Researcher: The target is a WhiB family redox-sensing transcriptional regulator from Streptosporangium.

Target sequence: MAIAAAIRTWHDDAECRGIDHYVFANDTEPLPDGRPRPPYDDEEAKRYCRRCPVRERCLKDALDRRDFHLTRGGLNSDELRAESRRRVRRAAAAR

Starting nanobody, numbered sequentially along the chain: QVQLVESGGGLVQPGRSLRLSCAASGYTISNDGVAWYRQAPGKQRELVASITSKGRTRYADSVKGRFTISRDNGKNTVYLQMNSLKPEDTAVYYCNVGIEGYWGQGTQVTVSS

Backbone model:
């Protein structure tokens, strides 16, 4: 497999490269006793995204692939889902 | 093209062990964080274990002490050693490379008597 596939070059520039997935993940697993987890604090992840030179490309990629498992392109998982729904509605209205 | 191939899943009895592998091709993973997720039927995909490019690890509470994530950058591969398996560990396990989200196709783990 060629390393030079087109999508690989923007990944090399991502500010979050190498960072722990737990910083970017909205973990919704209930506590062992069934209580909900404290709300995910997305601020550290968003700090990386605000400094990221490929933020808009990352956001586009997440929305295009409907990959909403992590904070991507400045939006946490819930915000990505909401943005995806808005874009689907906009596309439908333009038809 | 980047490909991630998970392997090592299977059907095992409670209390047994499995070792999952995630082999990457078309992309060198040494500078990326990698994570294992799992998805049980009817549930959302959940983060199970992570390892940074420098080797620091974190785990979901439900697997701490039983699962170990590791990486071998020379083989471009990440592993999940799963010990003391329980029926609630039954799921499809996926590896995810980079926050920007390369995913494998998953490998099934079934823990049943």
């Amino acid at each position: 497999m060629a390393i030079a596939a087109a999508i690989r070059t923007w990944h090399d520039d991502a500010e979050c490269r190498g960072i722990d997935h737990y910083v970017f993940a909205n973990d919704t697993e209930p506590l062992p006793d069934g209580r909900p987890r404290p709300p995910y604090d997305d601020e550290e992840a968003k700090r990386y995204c605000r400094r990221c030179p490929v933020r808009e490309r990352c956001l586009k990629d997440a929305l295009d692939r409907r990959d909403f498992h992590l904070t991507r392109g400045g939006l946490n998982s819930d915000e990505l889902r909401a943005e995806s729904r808005r874009r689907v509605r906009r596309a439908a209205a333009a038809r | 093209q980047v490909q991630l191939v998970e392997s090592g899943g299977g059907l095992v009895q409670p209390g047994r062990s499995l070792r999952l592998s995630c082999a990457a091709s078309g992309y060198t993973i040494s500078n990326d964080g990698v994570a294992w997720y799992r998805q049980a039927p009817g549930k959302q995909r959940e983060l199970v274990a992570s390892i940074t490019s420098k080797g620091r690890t974190r785990y979901a509470d439900s697997v701490k002490g039983r699962f170990t994530i590791s990486r071998d950058n020379g083989k471009n591969t990440v592993y999940l050693q799963m010990n003391s398996l329980k029926p609630e560990d039954t799921a499809v396990y996926y590896c995810n490379v980079g926050i920007e989200g390369y995913w494998g196709q998953g490998t099934q783990v079934t823990v049943s008597s």

Modeller: Every structure and outcome here is computed rather than measured.

Researcher: Is G101M, in the binder's CDR3, expected to enhance affinity or reduce it?

Modeller: Expected to reduce it. Gly101 makes a backbone hydrogen bond to target Arg65, whereas methionine lies against target His11. Binder Glu100 also loses target Trp10, and the hydrogen bond to target His21 passes from binder Asn96 to Tyr37. The added side chain may shift the loop.

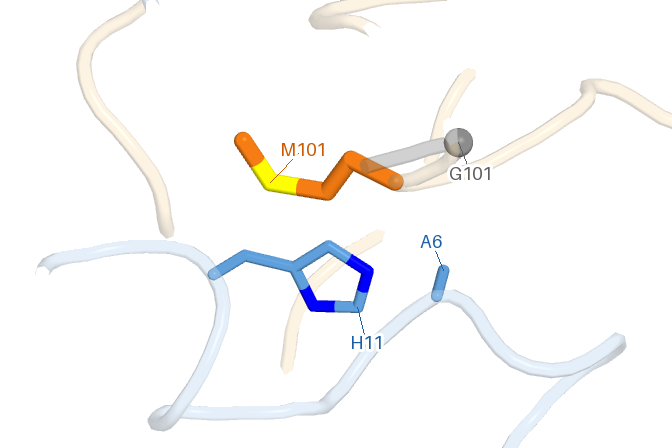
G101M near target Ala6 and His11, with the old binder laid onto the new pose, the old side chain gray, the new one orange and target residues blue. Each close-up shows one of several predicted models, with close polar atoms joined by dashes; the text follows the consensus of the predictions, so the two can differ.

Researcher: Would T52Y, in CDR2, bind more weakly or strongly than the incumbent, our best design so far?

Modeller: Much more weakly, most likely. Thr52 rests against target Asp20, and with tyrosine the binder has no reliable predicted placement. The ring may be too large for this spot.

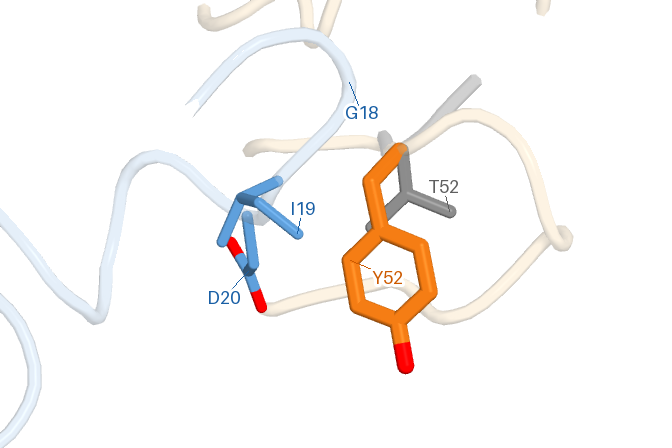
T52Y laid onto the earlier design's pose, beside target Gly18, Ile19 and Asp20.

Researcher: Summarise the binding consequence of G26T, in CDR1.

Modeller: Essentially unaltered binding is predicted. Gly26 has no lasting contact, and threonine only grazes target Ala5. Binder Ser53 gains packing against target Gly18, to no evident benefit. The starting design stays.

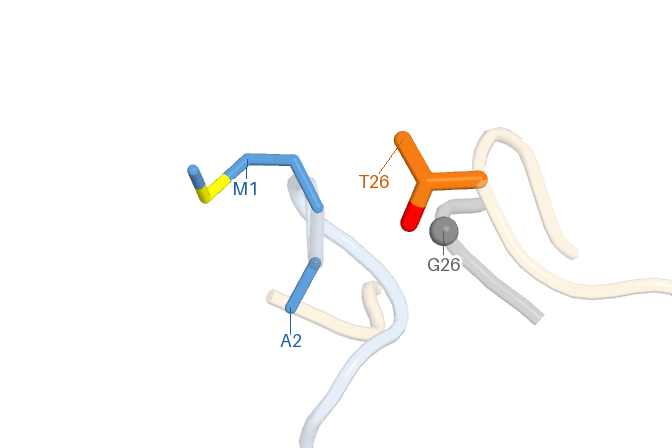
G26T with target Met1 and Ala2.

Researcher: What's the binding outcome of G33D in CDR1 with R58K in CDR2?

Modeller: A large predicted reduction. Gly33 skims target Gly18, Ile19 and His21, while Arg58 lies against target Tyr22. The mutant has no dependable pose. Aspartate might crowd that target loop, but the two replacements cannot be separated.

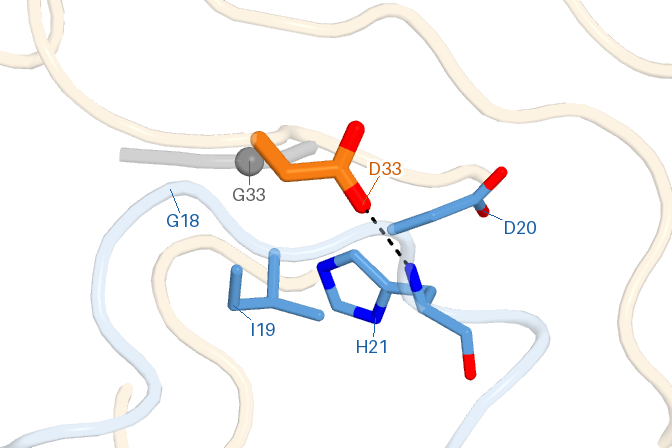
G33D beside target Gly18, Ile19, Asp20 and His21.

Researcher: Does G26P reduce the binder's affinity?

Modeller: No, predicted affinity seems steady. Proline reaches target Ile7, where glycine had no stable partner, while binder Ile99 loses target Leu70. Position 26 looks tolerant, and the incumbent keeps its glycine.

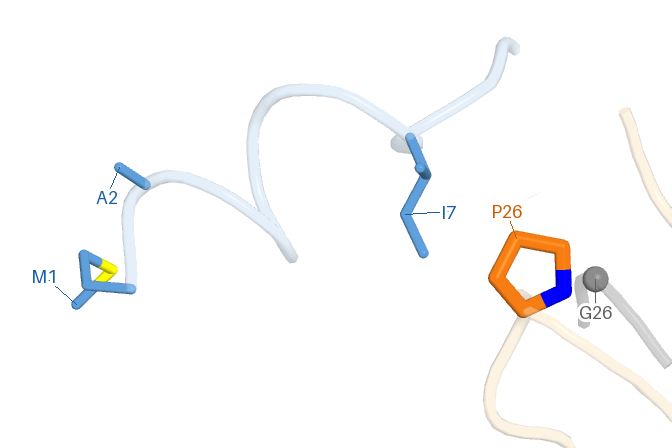
G26P with target Met1, Ala2 and Ile7.

Researcher: Does D32Y in CDR1, with E100P in CDR3, favour binding or disfavour it?

Modeller: The pair is predicted to favour it and becomes the incumbent. Tyr32 gives up aspartate's salt bridge to target Arg17, but packs against Arg17 and His11 and hydrogen-bonds to Asp12. Pro100 loses glutamate's backbone bonds to target Arg65 and Arg72, keeps Trp10, His11 and Ala14, and adds Cys58. A compact nonpolar ring plausibly suits that patch.

Binder Gly33 and Tyr37 also gain hydrogen bonds, while Tyr27, Asn31 and Asn96 lose theirs. Neither replacement can take the credit alone.

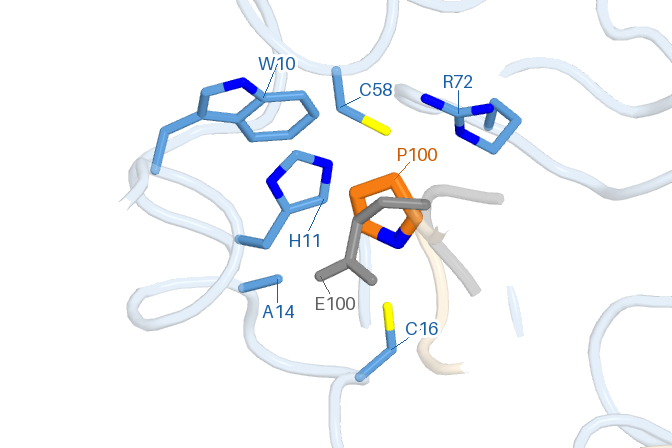
E100P among target Trp10, His11, Ala14, Cys16, Cys58 and Arg72.

Researcher: Is G33D, with Y59V in CDR2, expected to enhance affinity or reduce it?

Modeller: Expected to reduce it sharply. Gly33 now bonds through its backbone to target Arg17 and His21. Aspartate loses the Arg17 bond and brings its negative charge close to target Asp20, while binder Ser53 loses target Gly18. Position 59 only brushes target Tyr22 either way, so aspartate is the likelier cause, though it is not isolated.

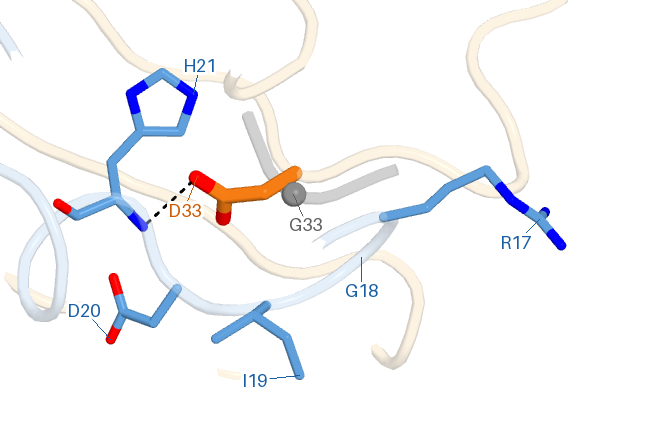
G33D along the target stretch from Arg17 to His21.

Researcher: Would the I99V mutant, in CDR3, bind more weakly or more strongly?

Modeller: Probably neither; the predictions are roughly equal. Valine keeps isoleucine's contacts with target Cys16, His21 and Phe24 and also meets Leu70. Either branched hydrophobic residue seems to fit, and Ile99 stays.

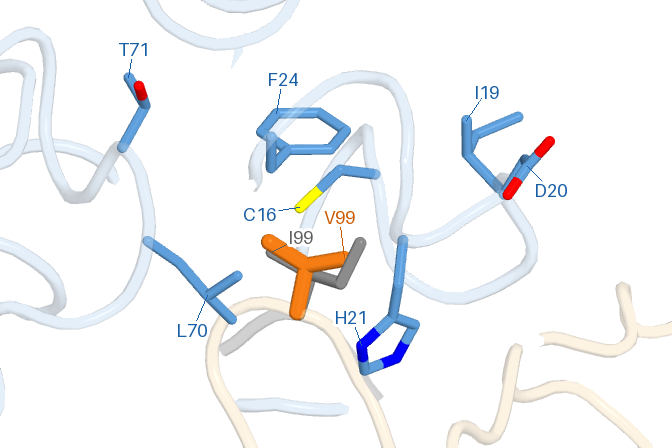
I99V among target Cys16, His21, Phe24 and Leu70.

Researcher: Summarise the binding consequence of A35H in CDR1 with P100E.

Modeller: Greatly reduced binding is predicted, with no trustworthy pose. Ala35 sits against target His21, and Pro100 against target Trp10, His11, Ala14 and Cys58. Glutamate was compatible with the starting pose, so crowding by histidine is plausible, but the reversion could contribute too.

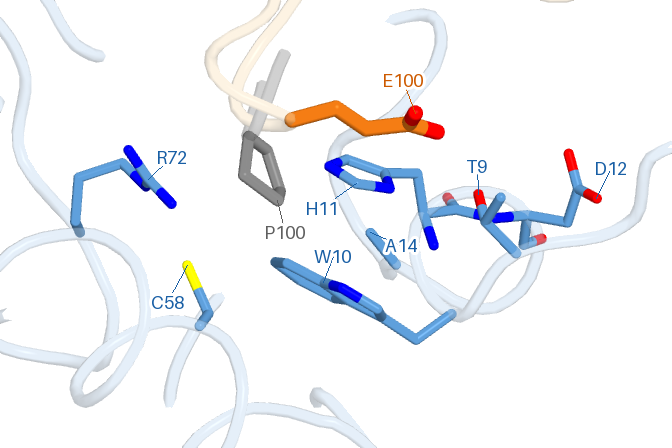
P100E laid onto the earlier design's pose, near target Trp10, His11, Ala14 and Cys58.

Researcher: What's the binding outcome of N31D in CDR1 with I99W?

Modeller: A predicted reduction. Asp31 forms a salt bridge with target Arg17, which asparagine only grazed. Trp99 keeps target Cys16 and Phe24 and reaches Leu70 and Arg72, but loses His21. Binder Gly33 also loses its bond to Arg17. The large ring may displace the loops, although either replacement could be responsible.

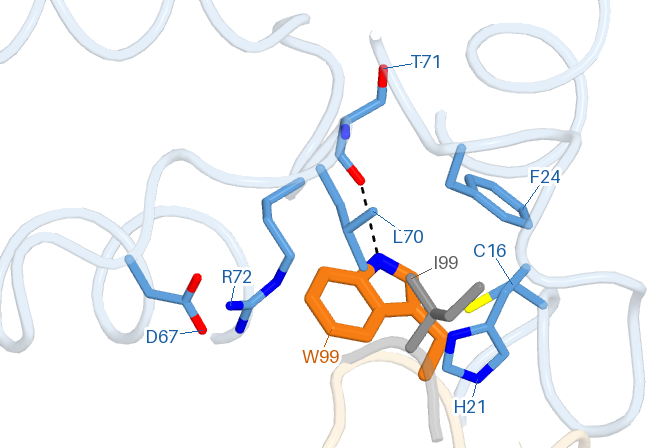
I99W among target Cys16, His21, Phe24, Leu70 and Arg72.

Researcher: Does G33H, with S53Q in CDR2, reduce affinity?

Modeller: Yes, predicted affinity decreases. His33 contacts target Gly18 and Ile19 in place of glycine's backbone bonds to Arg17 and His21. Gln53 loses serine's backbone bond to Gly18 and finds no steady partner, and binder Thr52 leaves target Asp20. Larger residues may prevent a close backbone approach, though their separate effects are unknown.

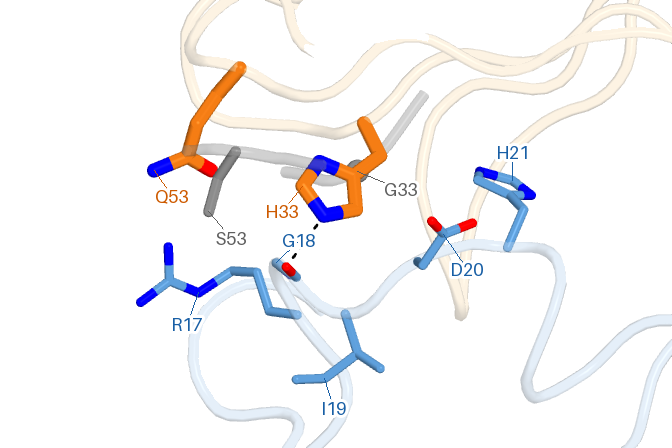
G33H and S53Q along the target stretch from Arg17 to His21.

Researcher: Does R58H favour binding or disfavour it?

Modeller: Neither, the prediction suggests. Histidine keeps arginine's packing on target Tyr22 but drops the salt bridge it makes to target Asp20 in the incumbent. That bridge appears dispensable, as do a few neighbouring contacts lost with it. Arg58 stays.

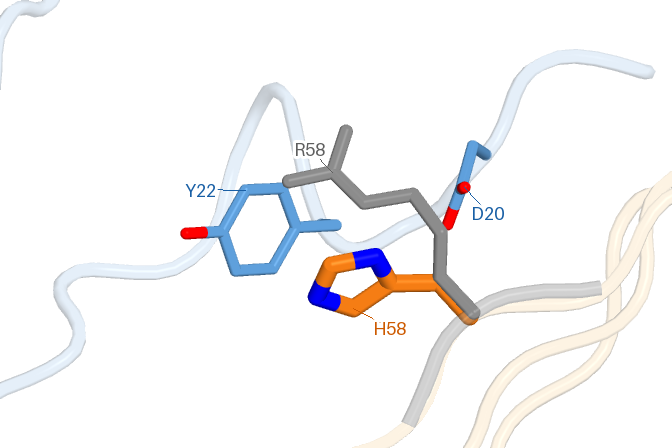
R58H beside target Asp20 and Tyr22.

Researcher: Is G98T, in CDR3, expected to enhance affinity or reduce it?

Modeller: Expected to reduce it. Threonine retains glycine's backbone bond to target His21, adds hydrogen bonds to Ile19 and His21, and packs against Cys16 and Arg17. Binder Ser53 and Arg58 lose contacts, but similar losses were tolerated with R58H. The contacts don't explain this result well.

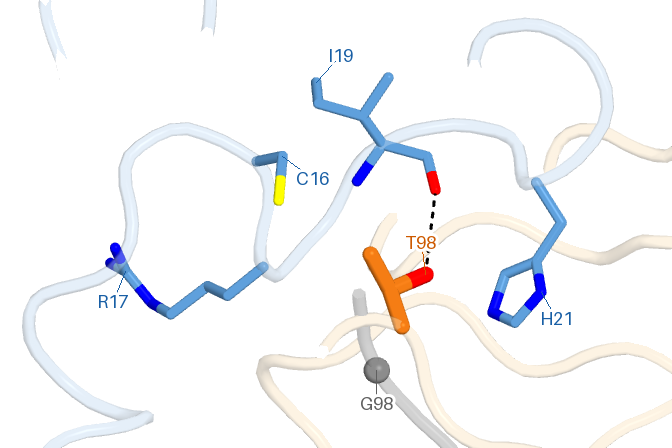
G98T with target Cys16, Arg17, Ile19 and His21.

Researcher: Would the Y59K mutant bind more weakly or more strongly?

Modeller: More strongly, by prediction, and it becomes the incumbent. Lysine, like tyrosine, hardly meets target Tyr22. Binder Asn96 regains its hydrogen bond to target His21, while Gly33 and Tyr37 lose theirs. Any benefit seems indirect, and these exchanges don't account for it.

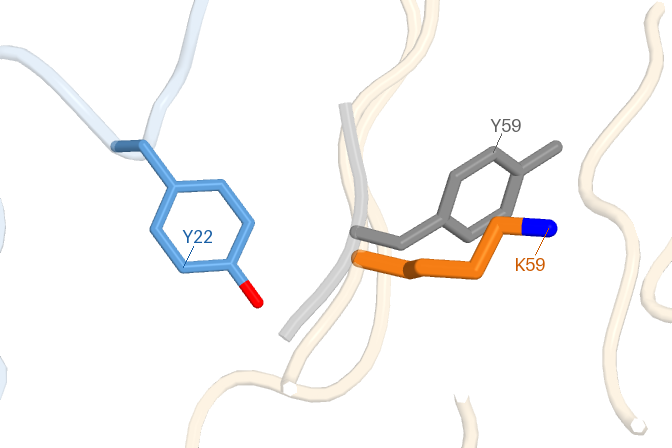
Y59K near target Tyr22.

Researcher: Summarise the binding consequence of N96K, in CDR3.

Modeller: Enhanced binding is predicted, so it is carried forward. Lysine packs against target His21 instead of hydrogen-bonding to it, despite bringing positive charge near target Arg72. Binder Gly33 and Tyr37 recover their bonds to His21, Gly98 loses its own, and Val2 meets target Ile7. The long side chain may support a better arrangement around the histidine.

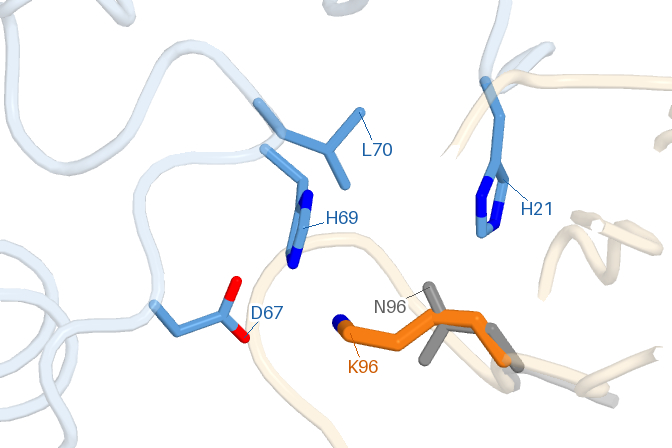
N96K with target His21, Asp67, His69 and Leu70.

Researcher: What's the binding outcome of T52G with G101N?

Modeller: A large predicted reduction. Gly52 gives up threonine's packing on target Asp20. Asn101 presses against target His11, which glycine only skims, while binder Tyr32 loses packing on target Asp12 and Pro100 on Ala14. Binder Lys96 gains a salt bridge to target Asp67, evidently not enough. Both replacements could contribute.

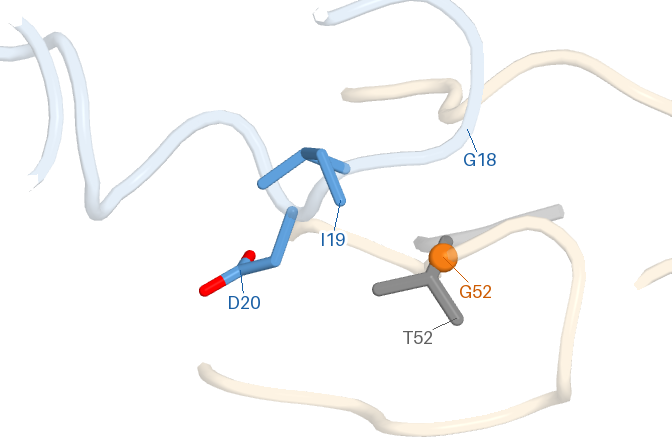
T52G beside target Gly18, Ile19 and Asp20.

Researcher: Does K59R reduce affinity?

Modeller: No, computed affinity holds steady. Both positively charged side chains make only glancing contact with target Tyr22, and nothing else changes noticeably. They seem interchangeable, and Lys59 stays.

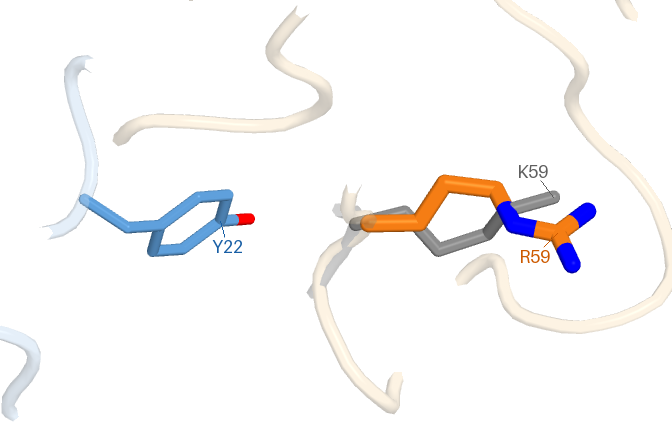
K59R near target Tyr22.

Researcher: Does G101V favour binding or disfavour it?

Modeller: It strongly disfavours it in the prediction. Valine packs against target His11, and the Lys96 bridge to target Asp67 appears again. But binder Val2, Tyr32 and Asp61 lose packing on target Ile7, Asp12 and Pro32, respectively. As with methionine and asparagine, a side chain here may push the binder out of position.

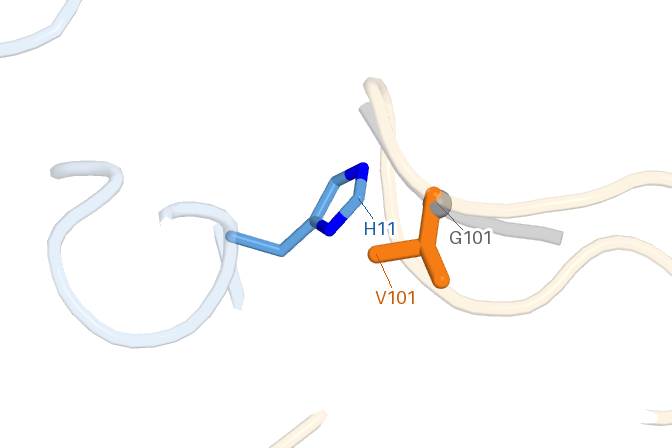
G101V beside target His11.

Researcher: Is V34H in CDR1, with P100W, expected to enhance affinity or reduce it?

Modeller: Expected to reduce it greatly. Position 34 only grazes target His21 with either residue. Trp100 keeps target Trp10 and His11 and gains a backbone bond to Arg65, but loses proline's contacts with Ala14 and Cys58. Binder Tyr32 also loses target His11 and its packing and backbone bond with Asp12. Tryptophan may be too bulky, though His34 could share the blame.

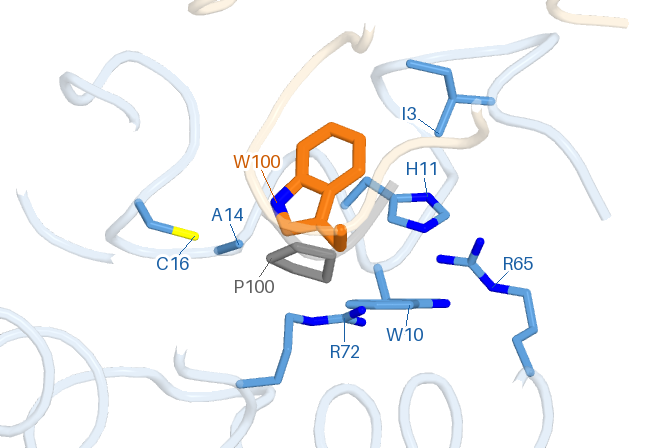
P100W near target Trp10, His11, Ala14 and Arg65.

Researcher: Which design is best overall?

Modeller: The one carrying D32Y, Y59K, N96K and E100P. It is predicted to bind far better than the start, with a confidently modelled interface.

Final sequence: QVQLVESGGGLVQPGRSLRLSCAASGYTISNYGVAWYRQAPGKQRELVASITSKGRTRKADSVKGRFTISRDNGKNTVYLQMNSLKPEDTAVYYCKVGIPGYWGQGTQVTVSS

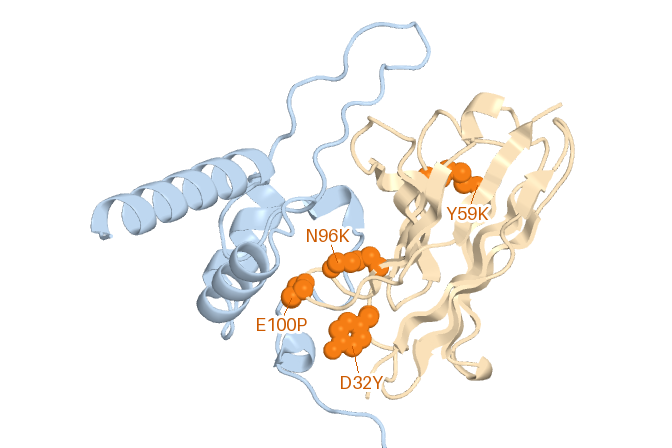
The final complex, with the target pale blue, the binder pale orange and side chains differing from the start as orange spheres.

Researcher: What does this target want from a binder?

Modeller: The predictions favour a close fit along the target stretch from Arg17 to Tyr22. On the binder, Gly33 and Ser53 make backbone bonds there, Ser50 and Thr52 meet Asp20, and Ala35, Tyr37, Leu47 and Lys96 surround His21. Framework Arg45 and Trp103 cover target His69, and Asp61 pairs with target Arg37.

They also favour a branched hydrophobic residue at binder position 99, against target Cys16, Phe24 and Leu70. Proline at 100 beside target Trp10 is favoured together with tyrosine at 32, which spans target His11, Asp12 and Arg17. Lysine or arginine suits position 59 for unclear reasons, while 26 is tolerant and 58 accepts histidine.

The predictions argue against replacing binder Gly98 or Gly101, or putting a large ring at 52. Bulk at 33, 35, 99 or 100 and negative charge near target Asp20 also look unfavourable, though that evidence comes from paired replacements. An extra contact or salt bridge is no guarantee of better predicted binding.